Changing a minibinder against an Anaeromyxobacter protein

The target is a chalcone isomerase domain-containing protein from Anaeromyxobacter.

Target sequence: MTSFPLRFTLFGALVFAGPAAGPAFARDVAGVRLPEAIEVDDTELRLNGAGLRWATVFNVKVYVSALYLATPSKDPNAIVQADEPKSVLTRFLRRMGKEKIIGAFRQGFERNSGADAEALQPWLERVAAALPAEVKEGMEVAVTYVPGKGTTVAGPSGQVTIAGKPFADAMFRSWLGARPADAGVKKAMLGR

Starting binder sequence: SEEEYVEKVARALKPVAGSKEAYEEAKSDARDYLEDQGLSPEEIEDILDRARDPEVDYQLDRQ

Predicted starting complex, target first:
Amino acid sequence: MTSFPLRFTLFGALVFAGPAAGPAFARDVAGVRLPEAIEVDDTELRLNGAGLRWATVFNVKVYVSALYLATPSKDPNAIVQADEPKSVLTRFLRRMGKEKIIGAFRQGFERNSGADAEALQPWLERVAAALPAEVKEGMEVAVTYVPGKGTTVAGPSGQVTIAGKPFADAMFRSWLGARPADAGVKKAMLGR
Amino acid sequence: SEEEYVEKVARALKPVAGSKEAYEEAKSDARDYLEDQGLSPEEIEDILDRARDPEVDYQLDRQ
């Protein structure tokens, strides 16, 4: 049997080829070709939606984030609350420094996670240690929750897994919470 | 030129002057843009300060 240590090889430049089981469909969002399905720990996750963050005043496309779910949904609270596999894949369309990426998650914890935010902030330092100083154009960062395993943040040069549902909830609220990082991306991730 | 940067950034900030969150987000985007242009942190903060409209800041404070 050929070994498939497939943890995060799916998130490289070749992730857009998709698993062979995909229905030959990939969705184009702002020039990013996204497979309609991915596999996470033997569970198929399907593309629920994807959105572009665009700094329109400066005419700069920043990134595309795609939400993959086991159970399709348009209800952001149900998505966060469900103890099911879920993943956000972000393809960067311009370079972005590590401090800005981590700062966005820190702000997301503060905005959306209430009393839990302070206790969860130290775990973001482990995420920071797994990212390069700069994520370059064309690189990807994946945030994947698996029940019983935790949340894996996989970047171009490494990954880290943080146990516990509370950290996963705080991370996914960055895209899906009441005060998301980008309202347009949240809407698009929900299929709208 | 620095004046051109000030004008561009001021144009980006003006539409969002009524929302603290939107204003700070636009400032963060402006910082990223100016870094991409090769400007130093000191130059960037000078441009952001010069792009600030006193009337806009007054609206954001709201007493």

Every structure and every effect on binding below is a computer prediction rather than a measurement.

The first mutant changes the binder's aspartate 32 to glutamate and aspartate 36 to glutamine, which in terms of predicted binding is a step backward from the starting design. Both positions are in the binder's second helix. Neither version settles reliably on the target, so no contacts explain the drop. The starting sequence remains the working design.

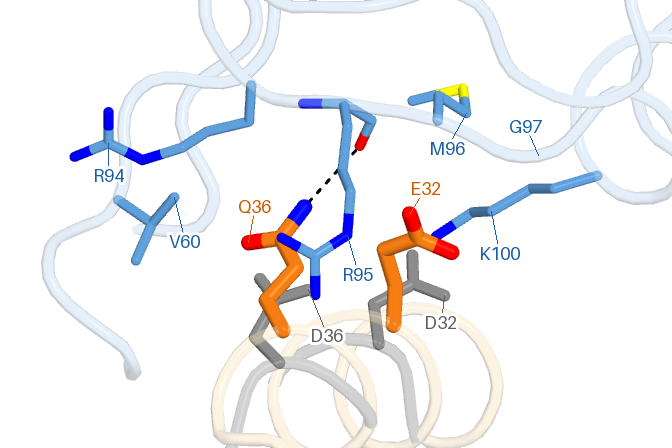
Positions 32 and 36 changed to glutamate and glutamine near target Arg94 and Lys100, with old side chains gray, new ones orange and target residues blue. In every panel, a dashed line is a polar contact in that particular model; only those that persist from model to model count as bonds in the text.

Once glutamate 21 and glutamate 25 in that helix are changed to lysine, the binder is expected to grip about as tightly as the working design does. Lys21 finds no lasting partner, and Lys25 sits near the target's Arg53, another positive charge. Neither offers an obvious attraction, and the pair is dropped.

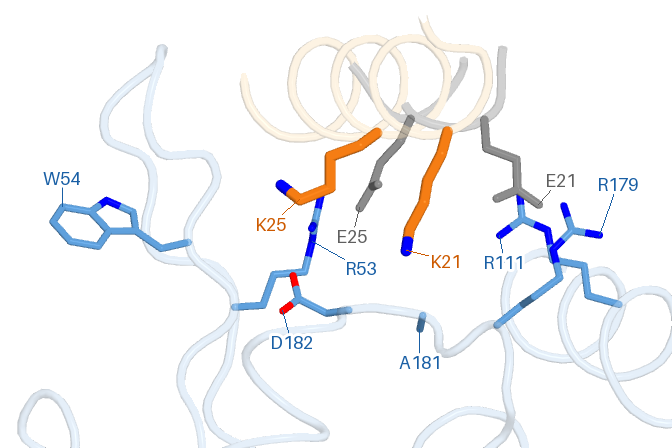
Lysines at binder positions 21 and 25, with target Arg53, Arg111, Arg179 and Asp182.

For this binder, changing glutamate 21 to aspartate and aspartate 29 to lysine is predicted to be binding-neutral. The placement stays uncertain, so this says little about what either position prefers. Neither change is kept.

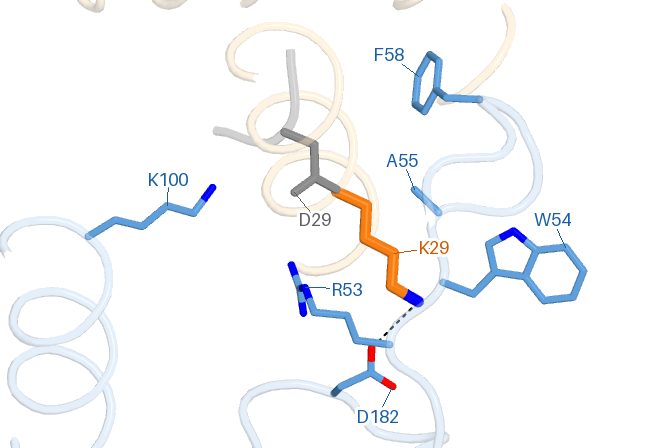
Aspartate 29 to lysine, with target Arg53, Ala55 and Phe58.

Changing lysine 8 to methionine in the first helix, along with aspartate 32 to serine, is a predicted step backward. There is again no dependable binding arrangement to explain why, and the working design stands.

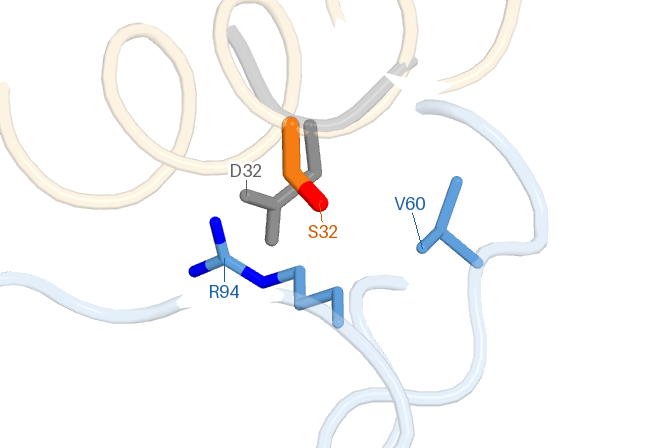
Aspartate 32 to serine near target Val60 and Arg94, with the old binder laid onto the new pose.

With aspartate 32 changed to phenylalanine on its own, the binder is predicted to grip far more tightly than the working design. A well-defined complex appears. Phe32 nestles against the target's Val62, Arg94, Met96 and Lys100, and its backbone hydrogen-bonds to Arg94. Valine and methionine are hydrophobic, and arginine and lysine have long hydrocarbon stems beneath their charged tips. An aromatic ring can probably cover that surface in a way that aspartate, glutamate and serine cannot. This mutant becomes the working design.

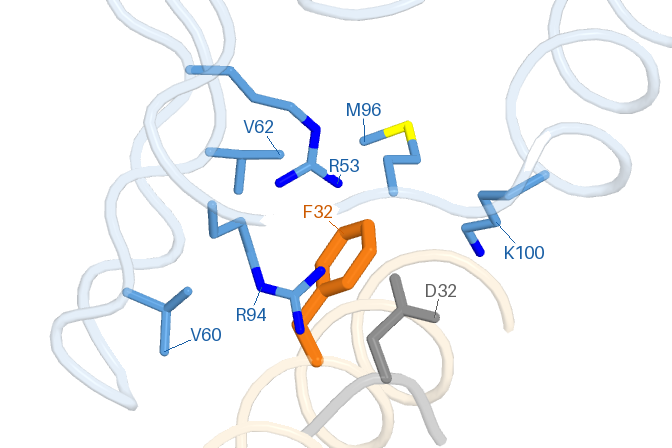
Aspartate 32 to phenylalanine, with target Val62, Arg94, Met96 and Lys100.

Changing alanine 30 to methionine greatly hinders predicted binding. Ala30, in the second helix, rests against the target's Phe58, and with methionine there the binder loses its defined placement. Both residues are hydrophobic, so the likely problem is a lack of room for the longer one. Alanine stays.

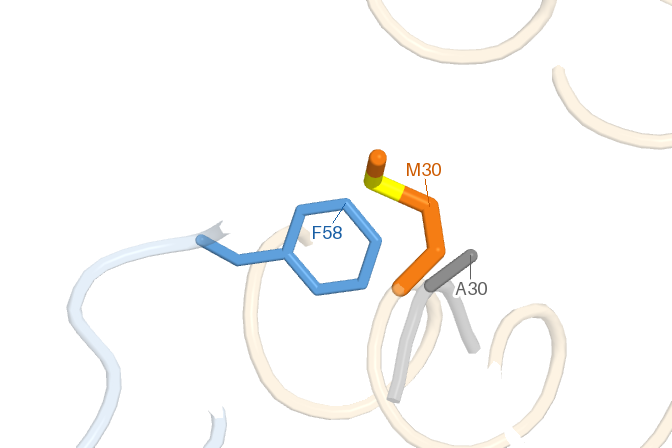
Alanine 30 to methionine beside target Phe58.

In terms of modelled binding, tyrosine 33 to leucine is a large step backward. Tyr33 also leans on the target's Phe58, from one helical turn beyond Ala30, and the leucine mutant has no reliable docked position. Tyrosine's broad, flat ring probably fits this surface better than a shorter, branched side chain does, so it is retained.

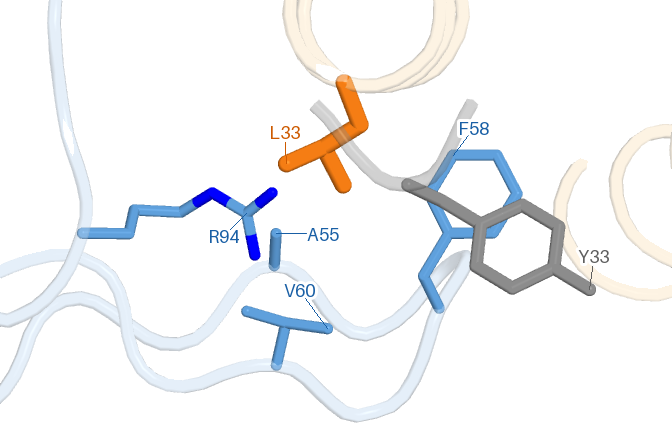
Tyrosine 33 to leucine, with target Phe58 and Val60.

Once glutamate 21 becomes leucine and aspartate 36 becomes serine, the binder is expected to grip far more loosely than the working design. Glu21 lies against the target's Arg111 and forms salt bridges with it and Arg179, while Asp36, much farther along the helix, pairs with the target's Arg94. The neutral replacements cannot form salt bridges, and the complex becomes uncertain. Either loss could be responsible, and both acids stay.

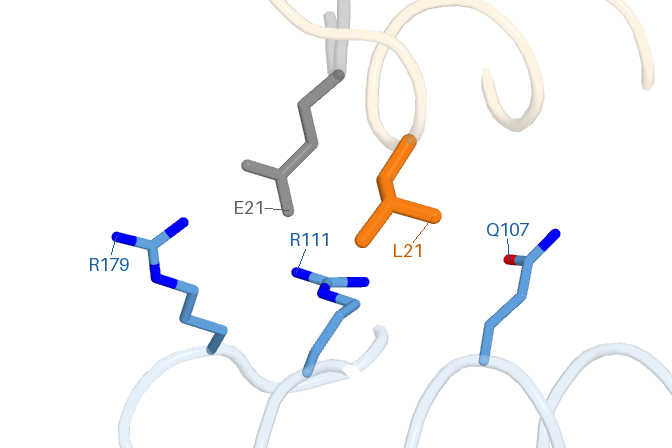
Glutamate 21 to leucine, with target Gln107, Arg111 and Arg179.

For this binder, aspartate 29 to methionine is predicted to hinder binding severely. Asp29 forms a salt bridge with the target's Arg53 while touching Ala55 and Phe58. Methionine keeps those last contacts and reaches the target's Val62, and the binder's Ala12 picks up the target's Val57, but the salt bridge is gone. The extra hydrophobic contact apparently cannot replace that charge pair. Lysine here made no difference earlier, but that was in a binder with no settled interface to lose. Asp29 stays.

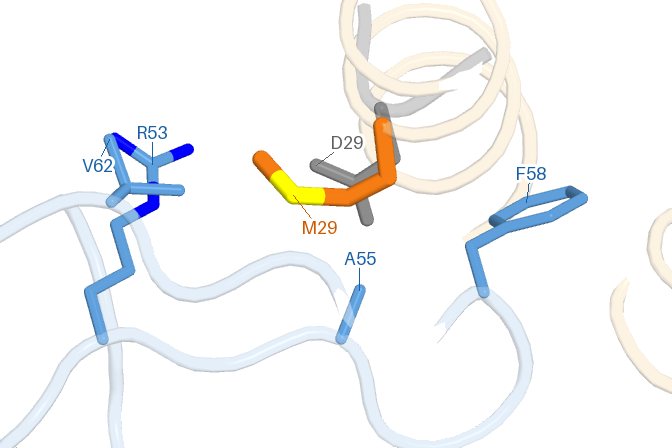
Aspartate 29 to methionine, with target Arg53, Ala55, Phe58 and Val62.

Changing phenylalanine 32 to methionine and tyrosine 33 to isoleucine is a step backward in computed binding. Met32 reaches the same target residues as the ring did but lacks the backbone hydrogen bond to Arg94, and Ile33 touches the target's Phe58 and Val60. The binder shifts: its Ala12, Asp29 and Ala30 leave Phe58, Tyr5 and Val9 move onto it, and Ala12 meets the target's Val57. Nonaromatic hydrophobic residues seem to support a different, less favorable fit, though the two changes cannot be separated. Neither is kept.

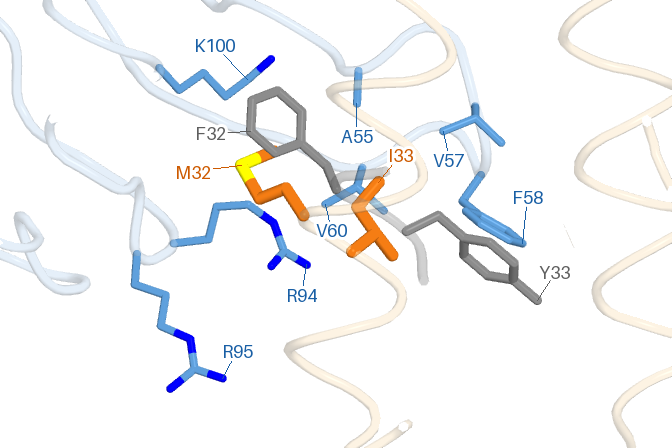
Phenylalanine 32 to methionine and tyrosine 33 to isoleucine, with target Phe58, Val60, Arg94 and Lys100.

With alanine 30 changed to glutamine and tyrosine 33 to leucine, the predicted grip is much looser than the working design's. Both original residues touch the target's Phe58, and the mutant has no dependable placement. Leu33 was already very costly alone, so this discarded pair tells us little about glutamine.

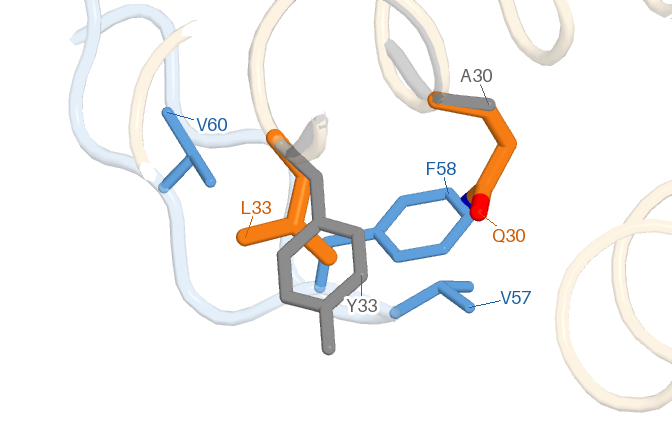
Alanine 30 to glutamine and tyrosine 33 to leucine near target Phe58, with the mutant laid onto the earlier pose.

Changing alanine 30 to phenylalanine and glutamate 35 to tyrosine strongly hinders modelled binding. Glu35 had a salt bridge with the target's Arg94 and a hydrogen bond from its own backbone to the target's Arg95, and Ala30 sat against Phe58. No clear complex remains. Crowding at 30, the missing charge at 35, or both could account for that, and the working design is unchanged.

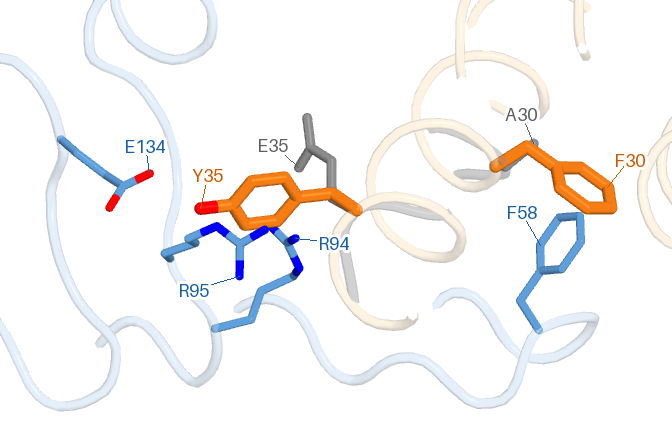
Alanine 30 to phenylalanine and glutamate 35 to tyrosine near target Phe58, Arg94 and Arg95, with the mutant laid onto the earlier pose.

In terms of predicted binding, tyrosine 33 to aspartate with aspartate 36 to glutamine is a major step backward. The first change swaps the ring beside the target's Phe58 for a charge, and the second neutralizes a partner of the target's Arg94. Either could explain why the binder no longer docks reliably, and neither is carried forward.

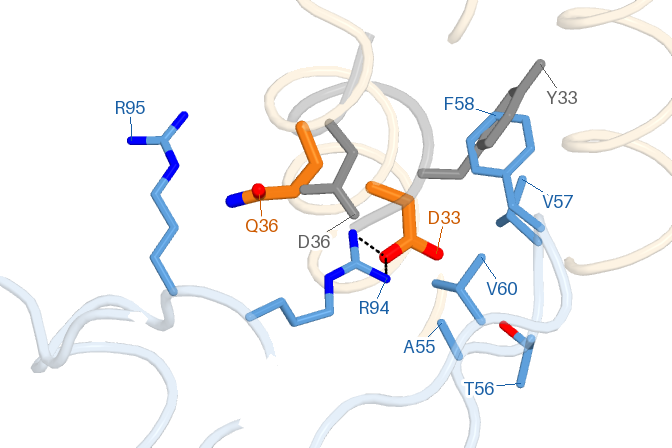
Tyrosine 33 to aspartate and aspartate 36 to glutamine, with target Phe58, Val60 and Arg94.

Once alanine 30 becomes leucine and phenylalanine 32 returns to aspartate, the binder is expected to hold the target far more loosely. Its placement is uncertain, as it was at the start. Removing the ring from the target's Val62 and Met96 patch could be enough to do that, so the effect of leucine beside Phe58 is hidden. The pair is dropped.

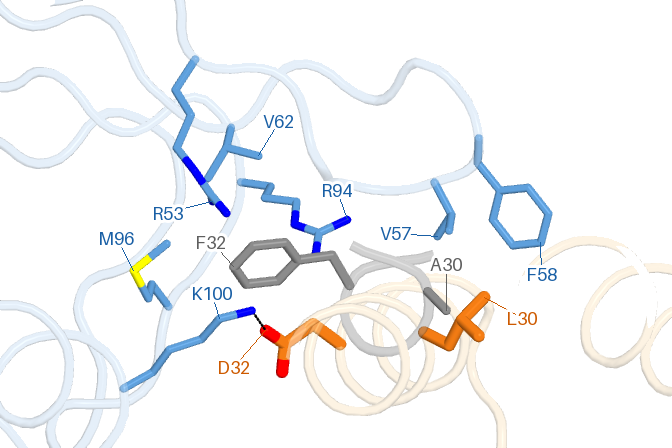
Alanine 30 to leucine and phenylalanine 32 to aspartate, with target Phe58, Val62, Met96 and Lys100.

For this binder, alanine 30 to glutamine alone is predicted to hinder binding badly. The contact with the target's Phe58 gives way to an undefined complex. Polar glutamine and nonpolar methionine have now each done this unaided, which points to size as the shared problem. Ala30 stays.

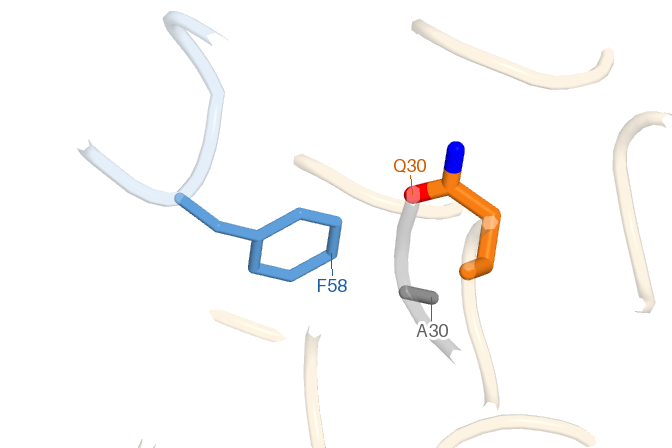
Alanine 30 to glutamine beside target Phe58.

Changing alanine 26 to threonine and arginine 31 to glutamate, both in the second helix, is a predicted improvement over the working design. Thr26 only grazes the target's Phe58, as alanine did. Arg31 had no consistent partner, whereas Glu31 lies along the target's Lys100 and forms a salt bridge with it. The binder's Tyr33 also gains contact with the target's Val60. The new charge pair is a plausible explanation, although neither change is tested alone. Both enter the working design.

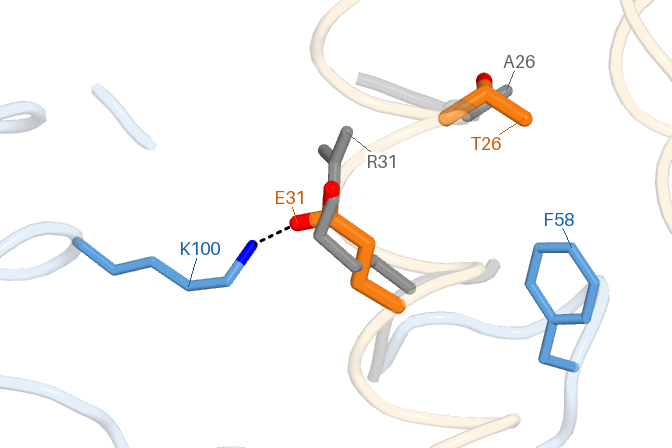
Alanine 26 to threonine and arginine 31 to glutamate, with target Phe58 and Lys100.

With glutamate 25 changed to lysine and the binder's aspartate 57 to glutamate, the predicted grip is tighter than the working design's. Glu25 paired with the target's Arg53 but sat near the like-charged Asp182. Lys25 reverses this: it forms a salt bridge with Asp182, tolerates being near Arg53, and adds a hydrogen bond to the backbone of the target's Ala181. Position 57, in the binder's fourth helix, makes no lasting target contact either way. The trade at 25 may explain the gain, but it is not isolated, and Lys25 brought no gain when paired with Lys21 before Phe32 was present. Both changes are carried forward.

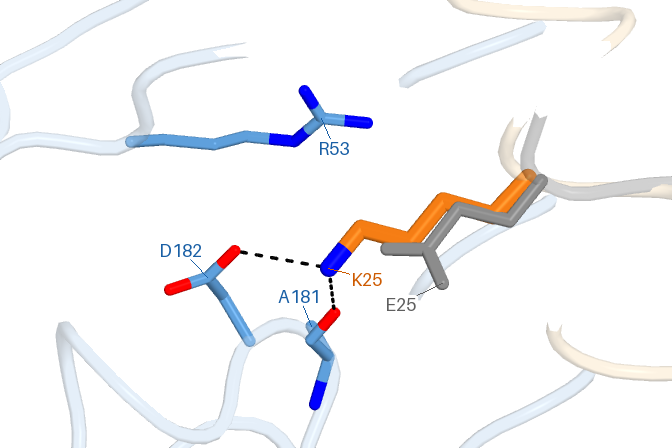
Glutamate 25 to lysine, with target Arg53, Ala181 and Asp182.

Changing valine 9 to tyrosine and phenylalanine 32 to glutamine greatly hinders computed binding. In the first helix, Val9 just brushes the target's Phe58, and Tyr9 only skims Phe58 and Val57. Gln32 still touches the target's Arg94 and Lys100 but loses Val62, Met96 and the backbone hydrogen bond. The binder's Ala12 and Asp29 come off Phe58, and Glu31 loses its salt bridge. New contacts, from Tyr5 to Phe58 and from Thr26 and Ala30 to the target's Val57, evidently do not compensate. Losing the ring is the likelier cause, though Tyr9 may contribute. Neither change is kept.

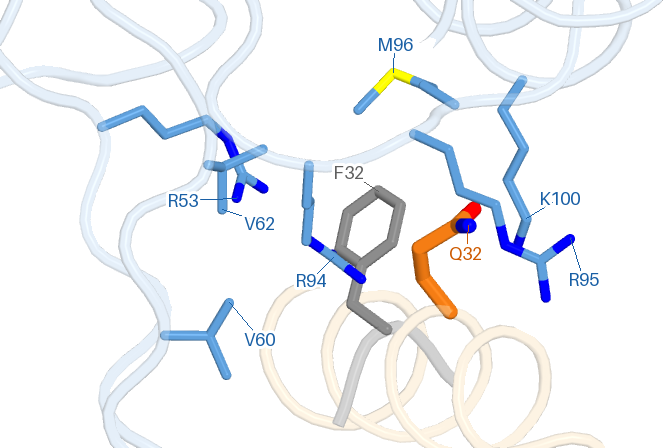
Phenylalanine 32 to glutamine, with target Val62, Arg94, Met96 and Lys100.

The best design overall therefore carries Lys25, Thr26, Glu31, Phe32 and Glu57. It has a well-defined modelled interface and is predicted to bind far better than the start.

Final binder sequence: SEEEYVEKVARALKPVAGSKEAYEKTKSDAEFYLEDQGLSPEEIEDILDRARDPEVEYQLDRQ

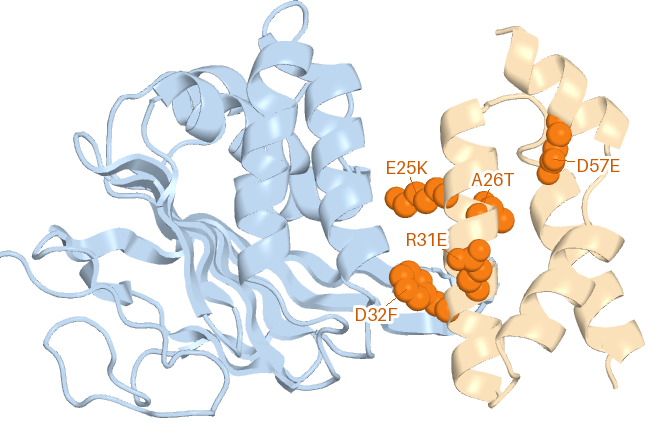
The whole final complex, with the target pale blue, the binder pale orange and side chains that differ from the start as orange spheres.

Against this target, the predictions favor an interface carried mainly by the binder's second helix. Position 32 wants a large hydrophobic side chain, with phenylalanine the best tried, to cover the target's Val62, Met96 and the stems of Arg94 and Lys100. The target's Phe58 is best met by a small alanine at 30 and a tyrosine ring at 33, with Lys8 and Ala12 contributing from the first helix.

Around this core, the predictions favor charges matched to their local partners. Asp29 pairs with the target's Arg53, Glu21 with Arg111 and Arg179, Glu35 and Asp36 with Arg94, and Glu31 with Lys100, which also hydrogen-bonds to the binder's Ser28. Position 25 appears to suit a lysine reaching the target's Asp182 and Ala181. Of these charges, only Asp29 is tested by a single change. The things to avoid are polar residues at 32, anything bulkier than alanine at 30, losing the ring at 33, and trading the arginine-paired acids at 21, 29, 35 and 36 for neutral side chains.